The target is a bacterial DUF1651 domain-containing protein.

Target sequence: MPRLRPDSKRLPDIPGGEGWLSNELQQQLVHFQSAGNSADGELIALRTFQWTPPYPPVPLSRRRMLRHQAIDTWDTMREAGWQRCYPPVR

Starting nanobody, numbered sequentially along its chain: EVQLVESGGGVVQPGGSLRLSCAASGFTFSVNAMEWVRQAPGKGPEWVSSISNRGDTTLYADSVKGRFTISRDNSKNTLYLQMNSLRPEDTALYYCARAVPPTKYSIDINIWYSSQGTLVTVSS

Predicted starting complex, target first:
Amino acid sequence: MPRLRPDSKRLPDIPGGEGWLSNELQQQLVHFQSAGNSADGELIALRTFQWTPPYPPVPLSRRRMLRHQAIDTWDTMREAGWQRCYPPVR
Amino acid sequence: EVQLVESGGGVVQPGGSLRLSCAASGFTFSVNAMEWVRQAPGKGPEWVSSISNRGDTTLYADSVKGRFTISRDNSKNTLYLQMNSLRPEDTALYYCARAVPPTKYSIDINIWYSSQGTLVTVSS
């Protein structure tokens, strides 16, 4: 017997500063993902893509920062209208 | 097709000035934050400056703060970098890019360049 599928809009819980944000007006997508550790703490990589569905995302840039910096960046983006989304390759 | 075309580079003496331009097409320029990234010979890319979509927020790397001014003209789909008090260490290929996110936090950066950039050489 198959289990009930989660709601299609349900997003997983995220450690602070990780996950996916999209901005339809800018046609862009950013993935925040753990990228190892440094002497100064845990690193988060931000991978930015051009994203115009239905086409696959196209890489634009990658940068790394500390987790607290990623949390600050995430919050700033959310205040600027970026929305949480599912990974586009599900 | 998205295109970003940089211009305005050249050879200048230390203390000189240059103004770089970046002509954008193939996307809605006015809703995108923009940035300048440079790459010196034998070095990795270095973030230089970012500007918000409306132009009301600007960010600078410490190495250029006070000397460089980023600006944009949304009616002309053009990004600018005014570079004053140029130093030999500013010698690099300069590229413009869409800035997502516009943040000063960058331990390292890689850009998928779509153009050749514009060369700035500061030499006595």
């Amino acid at each position: 017997m198959p289990r009930l599928r989660p709601d299609s809009k349900r997003l997983p819980d995220i450690p602070g500063g990780e996950g996916w944000l999209s901005n339809e007006l800018q046609q862009q997508l950013v993935h925040f993902q753990s990228a190892g550790n440094s002497a100064d703490g845990e690193l988060i990589a931000l991978r930015t893509f051009q994203w115009t569905p239905p086409y696959p995302p196209v890489p634009l840039s990658r940068r790394r920062m500390l987790r607290h910096q990623a949390i600050d960046t995430w919050d700033t983006m959310r205040e600027a209208g970026w929305q949480r989304c599912y990974p586009p390759v599900r | 097709e998205v295109q970003l075309v940089e211009s305005g580079g050249g050879v200048v003496q230390p203390g000189g000035s240059l103004r770089l331009s970046c002509a954008a097409s193939g996307f809605t320029f006015s809703v995108n934050a923009m940035e300048w990234v440079r790459q010196a010979p034998g070095k990795g890319p270095e973030w230089v400056s970012s500007i918000s979509n409306r132009g009301d927020t600007t960010l600078y790397a410490d190495s250029v703060k006070g000397r460089f001014t980023i600006s944009r003209d949304n009616s002309k789909n053009t990004l600018y970098l005014q570079m004053n008090s140029l130093r030999p260490e500013d010698t690099a290929l300069y590229y413009c890019a869409r800035a997502v996110p516009p943040t000063k936090y960058s331990i390292d950066i890689n850009i998928w360049y779509s153009s050749q950039g514009t060369l700035v050489t500061v030499s006595s």

All structures and binding outcomes described here are computed predictions, not measurements.

## Candidate 1: R98S and N110M

Applied to the starting design, the first parent, R98S and N110M are predicted to strongly disfavor binding. In the parent, Arg98 hydrogen-bonds to target Gln50, and the Asn110 backbone pairs with that of target Arg62. Serine is probably too short to reach Gln50, but the candidate cannot be placed reliably, and neither change can be blamed alone.

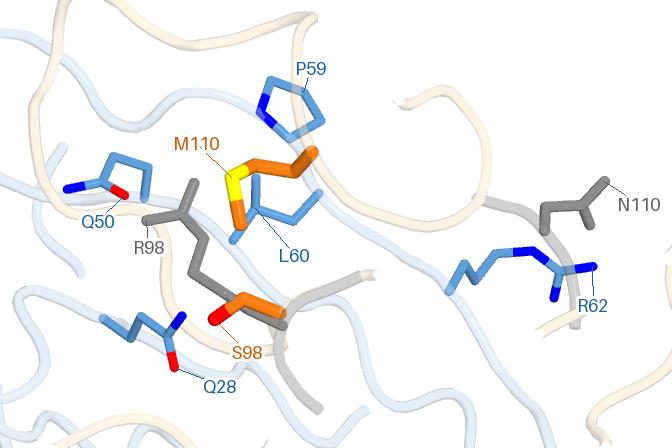
R98S and N110M are overlaid on the parent's pose near target Gln50 and Arg62, with old side chains gray, new ones orange and target residues blue. Only one of the repeated predictions is pictured each time, with dashes for its possible hydrogen bonds; the discussion ignores those that don't recur across predictions.

## Candidate 2: Y105R

Y105R severely impairs predicted binding. The parent's Tyr105 lies against target Met65, Gln69 and Asp72 and hydrogen-bonds to Asp72. Although arginine could in principle pair with that aspartate, no dependable binding mode emerges, suggesting that a complementary charge cannot replace the phenol ring.

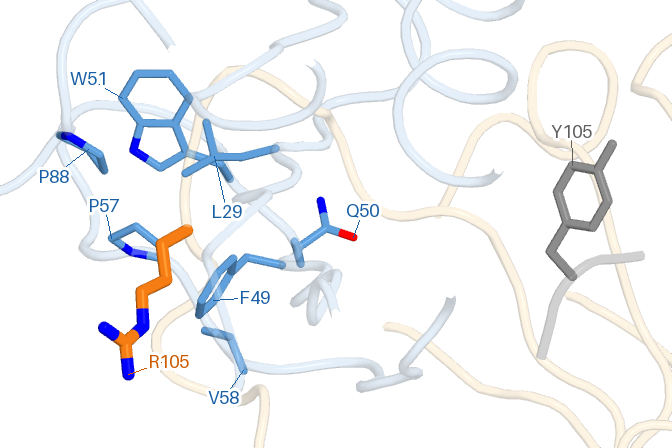
The Y105R candidate is superimposed on the parent's pose, with target Phe49, Gln50 and Trp51 among the residues drawn.

## Candidate 3: I107E

With I107E, the binder is expected to bind less avidly. Binder Ile107 pairs its backbone with target Arg64 and rests against Arg64 and Met65. The glutamate's contacts are uncertain, but the site may need a nonpolar side chain more than a charge opposite the arginine.

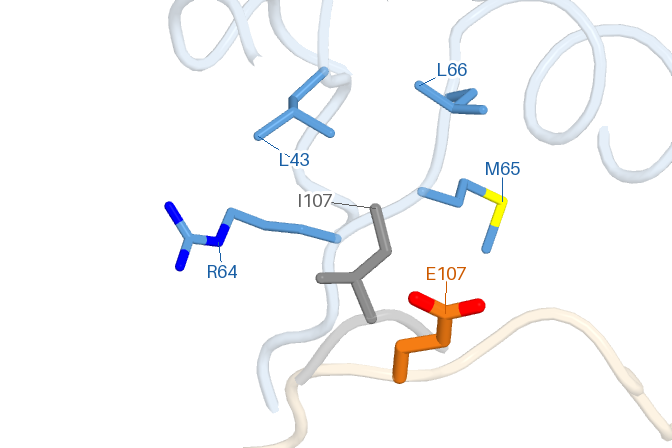
I107E is shown with target Leu43, Arg64, Met65 and Leu66.

## Candidate 4: R98M and D108R

Swapping in R98M and D108R leaves a much weaker predicted binder, with no well-defined placement. Methionine cannot reproduce the hydrogen bond from binder Arg98 to target Gln50. Binder Asp108 forms a salt bridge with target Arg64, so arginine there would bring like charges together. Either change could account for the loss.

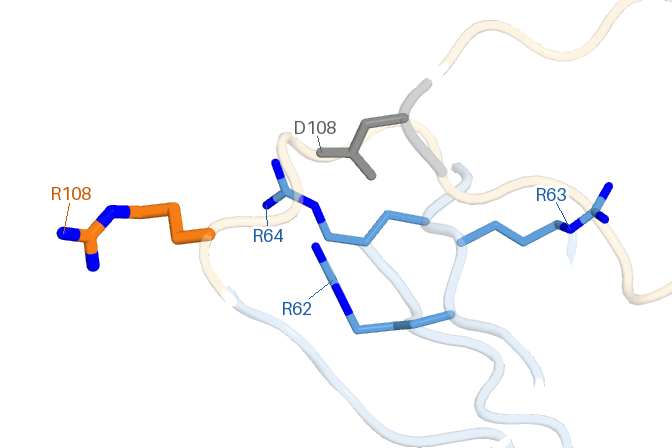
D108R is overlaid on the parent's pose beside target Arg62, Arg63 and Arg64.

## Candidate 5: N32D

Modelling suggests that N32D greatly hinders recognition of the target. Binder Asn32 contacts target Gln26 and hydrogen-bonds to Gln28. Aspartate has nearly the same shape, so the missing amide donor or the added charge may be responsible, though the modelled complex is too uncertain to say which.

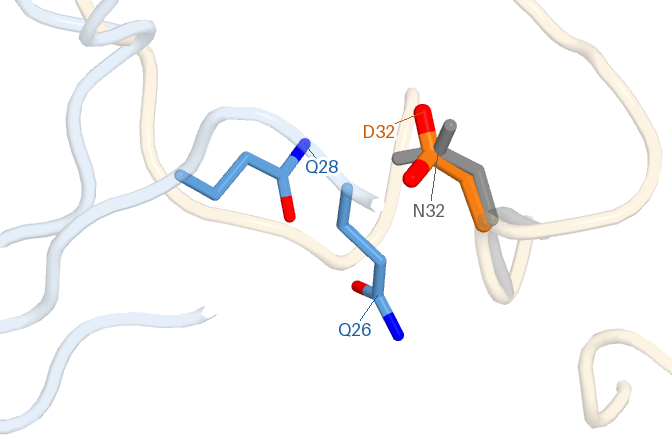
N32D is superimposed on the parent's pose near target Gln26 and Gln28.

## Candidate 6: Y105F

Applied to the parent, still the starting design, Y105F strongly disfavors computed binding. The change removes only the hydroxyl with which binder Tyr105 can hydrogen-bond to target Asp72, yet the candidate has no trustworthy position on the target. That hydroxyl therefore appears important.

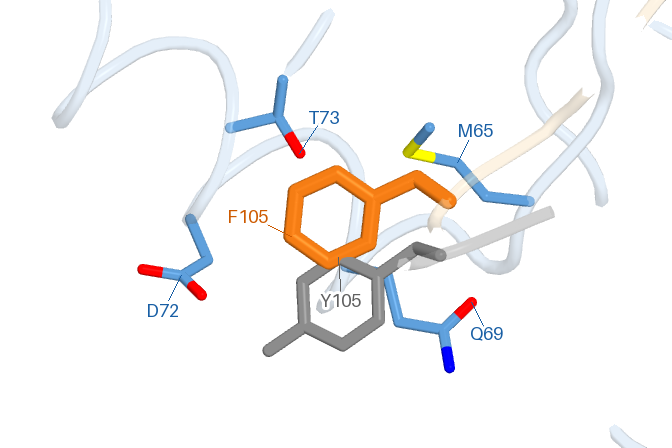
Y105F is overlaid on the parent's pose among target Met65, Gln69, Asp72 and Thr73.

## Candidate 7: P101I and W112F

Together, P101I and W112F improve predicted binding. Binder Pro101 touches only target Met77, whereas Ile101 also reaches Thr73 and Thr76 on the same helix. Binder Phe112 keeps the tryptophan's contacts with target Pro59 through Arg62, including the backbone hydrogen bond to Leu60, and binder Ile107 gains contact with target Leu66.

Broader coverage of the helix is a plausible cause, although neither change is tested alone. This candidate becomes the parent.

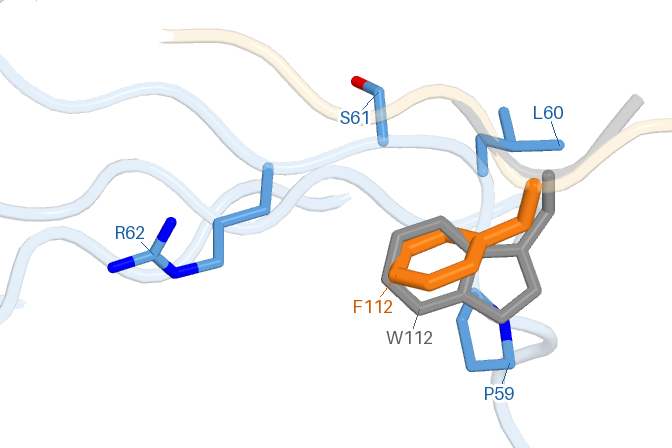
W112F is shown with target Pro59, Leu60, Ser61 and Arg62.

## Candidate 8: I101W

With I101W, the binder is predicted to hold the target less tightly. Tryptophan retains contact with target Thr76 and Met77 and reaches Ala80 and Trp82, but gives up Thr73. Binder Val100 also loses target Met77, while binder Thr103 gains target Arg63. The bulky ring seems to rearrange packing that suits isoleucine better.

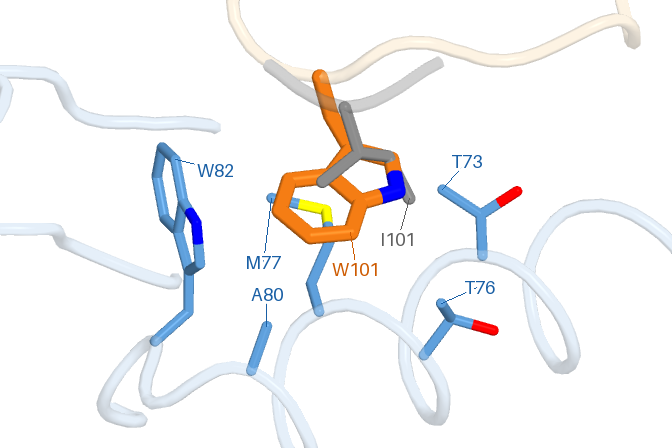
I101W is shown with target Thr73, Thr76, Met77, Ala80 and Trp82.

## Candidate 9: S106F

Swapping in S106F gives a weaker predicted binder. Binder Ser106 only grazes target Arg63 and Arg64, whereas phenylalanine settles against Arg63. However, binder Ile107 no longer rests on target Arg64, and binder Asp108 loses a salt bridge that it makes to target Arg62 in this parent. The new contact apparently comes at its neighbors' expense.

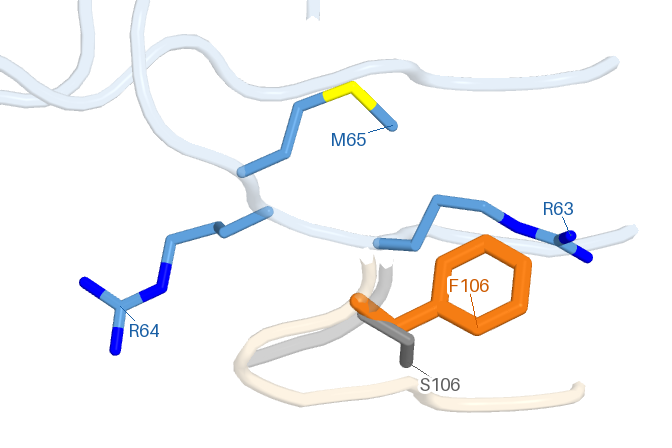
S106F is shown beside target Arg63, Arg64 and Met65.

## Candidate 10: Y105M

The model suggests that Y105M severely hinders recognition. Methionine keeps contact with target Gln69 but loses Met65 and Asp72, hydrogen bond included. The packing of binder Ile107 against target Arg64 and the salt bridge from binder Asp108 to target Arg62 also disappear. A flexible nonpolar chain seems a poor substitute for a rigid ring with a polar tip.

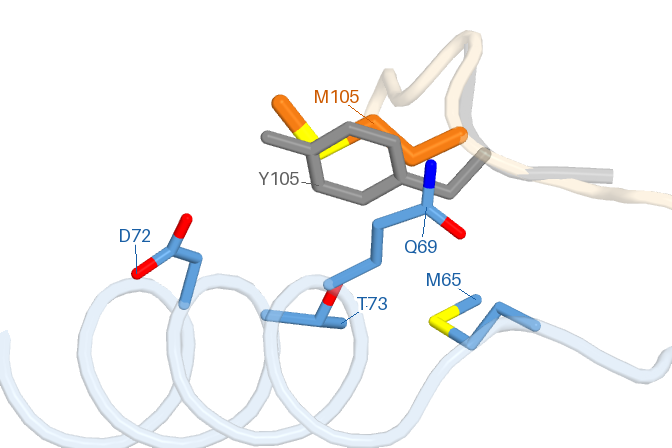
Y105M is shown with target Met65, Gln69, Asp72 and Thr73.

## Candidate 11: D108E

Applied to the parent, D108E is computed to strongly disfavor binding. Binder Asp108 forms salt bridges with target Arg62 and Arg64. Glutamate preserves the bridge and backbone pairing with Arg64, but loses the Arg62 bridge, the packing against Arg64 and a further hydrogen bond to its backbone. Binder Ile107 also loses its packing there. Since the charge is unchanged, the extra length is the likely problem.

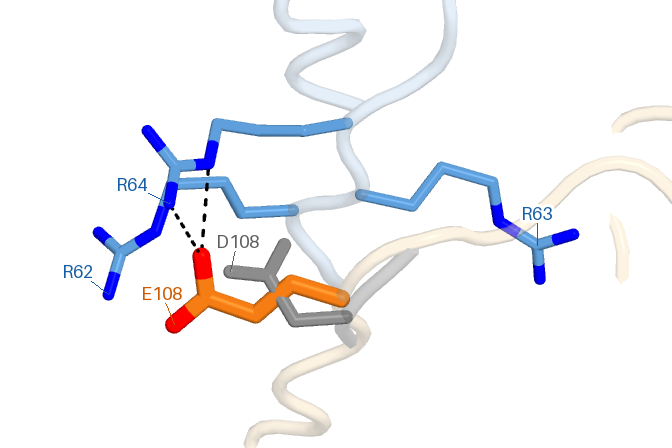
D108E is shown beside target Arg62, Arg63 and Arg64.

## Candidate 12: V100M and T103I

The combination of V100M and T103I improves modelled binding. Binder Val100 contacts target Val30, Thr48, Met77 and Trp82. Methionine trades Thr48 for Leu46 and Arg63, and its backbone hydrogen-bonds to Trp82. Binder Ile103 sits against target Thr73, which the threonine only brushes in the parent.

Larger nonpolar side chains may better fill the space between the target's helix and strands, though their separate contributions are unknown. Both changes carry forward.

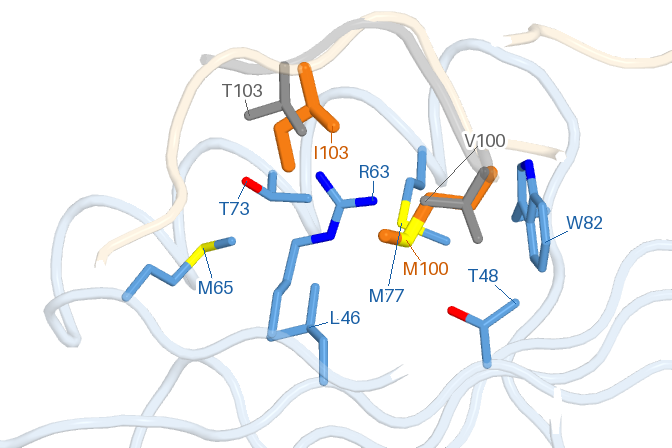
V100M and T103I are shown with target residues including Leu46, Arg63, Thr73, Met77 and Trp82.

## Candidate 13: S106V

With S106V, the binder is expected to bind more avidly. Like serine, valine makes only marginal contact with target Arg63 and Arg64, so its own contacts do not explain the gain. Elsewhere, the backbone of binder Ala99 gains a hydrogen bond to target Gln28, while binder Asp108 loses one to the target Arg64 backbone.

Valine's beta branching may favor an extended backbone without the bulk of phenylalanine. This candidate becomes the parent.

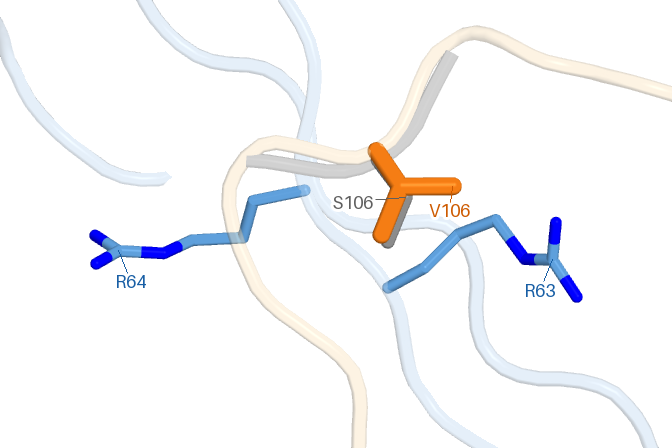
S106V is shown next to target Arg63 and Arg64.

## Candidate 14: E35R and F112Y

Introducing E35R and F112Y leaves a far weaker predicted binder that cannot be positioned with confidence. Binder Glu35 forms a salt bridge with target Arg63, which an arginine would probably repel. Binder Phe112 lies against target Pro59, Leu60 and Ser61, where an added hydroxyl might also fit poorly. The two effects cannot be separated.

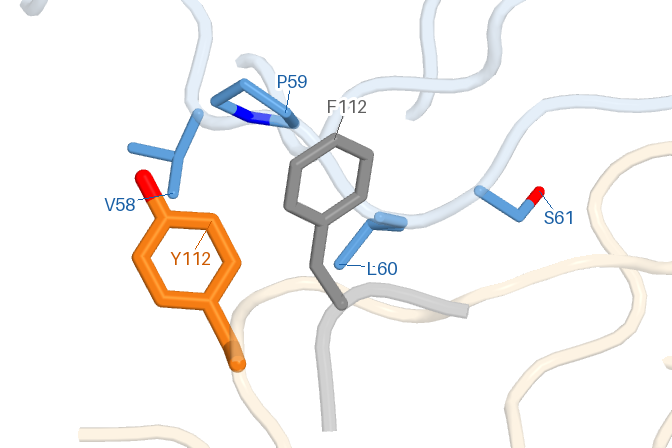
F112Y is overlaid on the parent's pose near target Val58, Pro59, Leu60 and Ser61.

## Candidate 15: R98L

Modelling suggests that R98L hinders recognition. The parent's Arg98 hydrogen-bonds to target Gln50 and leans on Leu60, whereas leucine scarcely reaches target Gln28 and Leu60. New hydrogen bonds to target Gln26, from binder Asn32 and the binder Met100 backbone, apparently do not compensate. This position seems to need both length and a polar end.

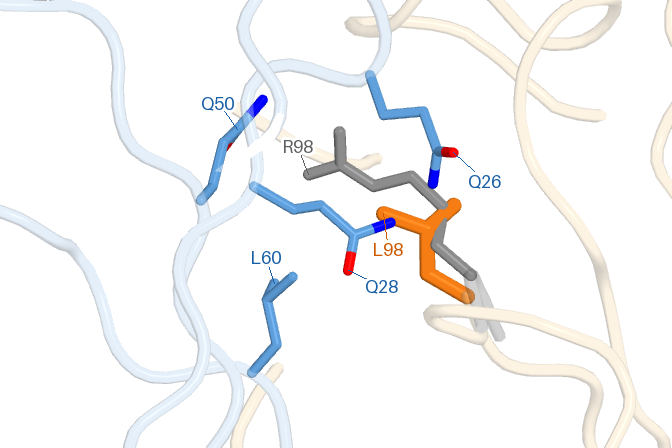
R98L is shown with target Gln26, Gln28, Gln50 and Leu60.

## Candidate 16: Y105F

Applied to the current parent, Y105F is predicted to disfavor binding. Phenylalanine retains contact with target Gln69 but loses the packing against Met65 and Asp72 and the hydrogen bond to Asp72. The penalty is milder than in the starting design, and the contacts suggest that the hydroxyl also helps seat the ring.

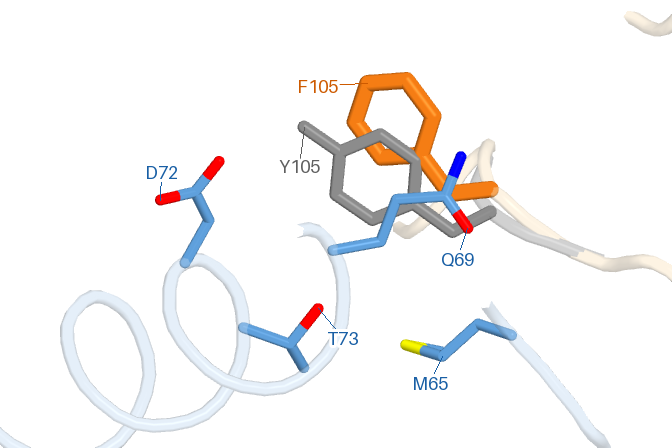
Y105F is shown among target Met65, Gln69, Asp72 and Thr73.

## Final design and target preferences

Candidate 13 is the best design overall. It carries V100M, P101I, T103I, S106V and W112F, and its predicted binding is far better than that of the starting design, with a confidently modelled interface.

Final sequence: EVQLVESGGGVVQPGGSLRLSCAASGFTFSVNAMEWVRQAPGKGPEWVSSISNRGDTTLYADSVKGRFTISRDNSKNTLYLQMNSLRPEDTALYYCARAMIPIKYVIDINIFYSSQGTLVTVSS

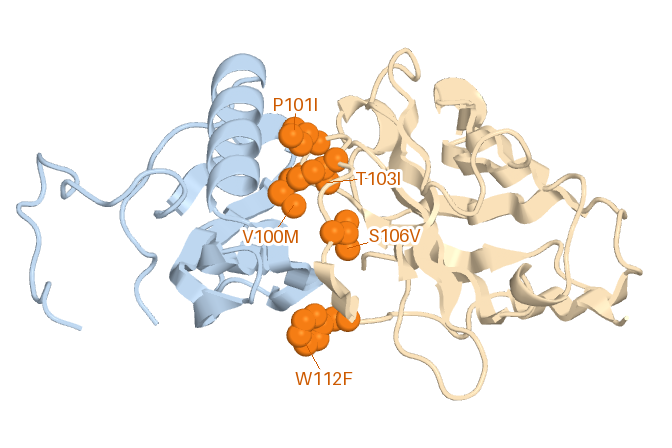
The final complex is shown with the target pale blue, the binder pale orange and side chains that differ from the start as orange spheres.

The predictions favor a binder that runs alongside the target strand from Leu60 to Arg64, pairing with it through the backbones of binder residues 107, 108, 110 and 112. Binder Ile107, Ile109 and an aromatic residue at 112 add packing, while Glu35 and Asp108 supply acids for target Arg63 and Arg64. At 108 the shorter aspartate is strongly preferred to glutamate, and at 106 valine does better than serine or phenylalanine.

Against the target helix, the predictions favor tyrosine at binder position 105 over every replacement tried, probably because it combines packing with a hydrogen bond to target Asp72. Medium-sized nonpolar side chains at binder positions 100, 101 and 103 suit the surface around target Thr73, Met77 and Trp82, though each enters as part of a paired change. Binder Asn32 and Arg98 provide polar partners for target Gln28 and Gln50.

The predictions argue against acids at binder positions 32 and 107, bulky aromatics at 101 and 106, and a shorter nonpolar residue at 98. Positive charge at 35 or 108, facing the target's arginines, also looks unfavorable, although that evidence comes only from paired changes.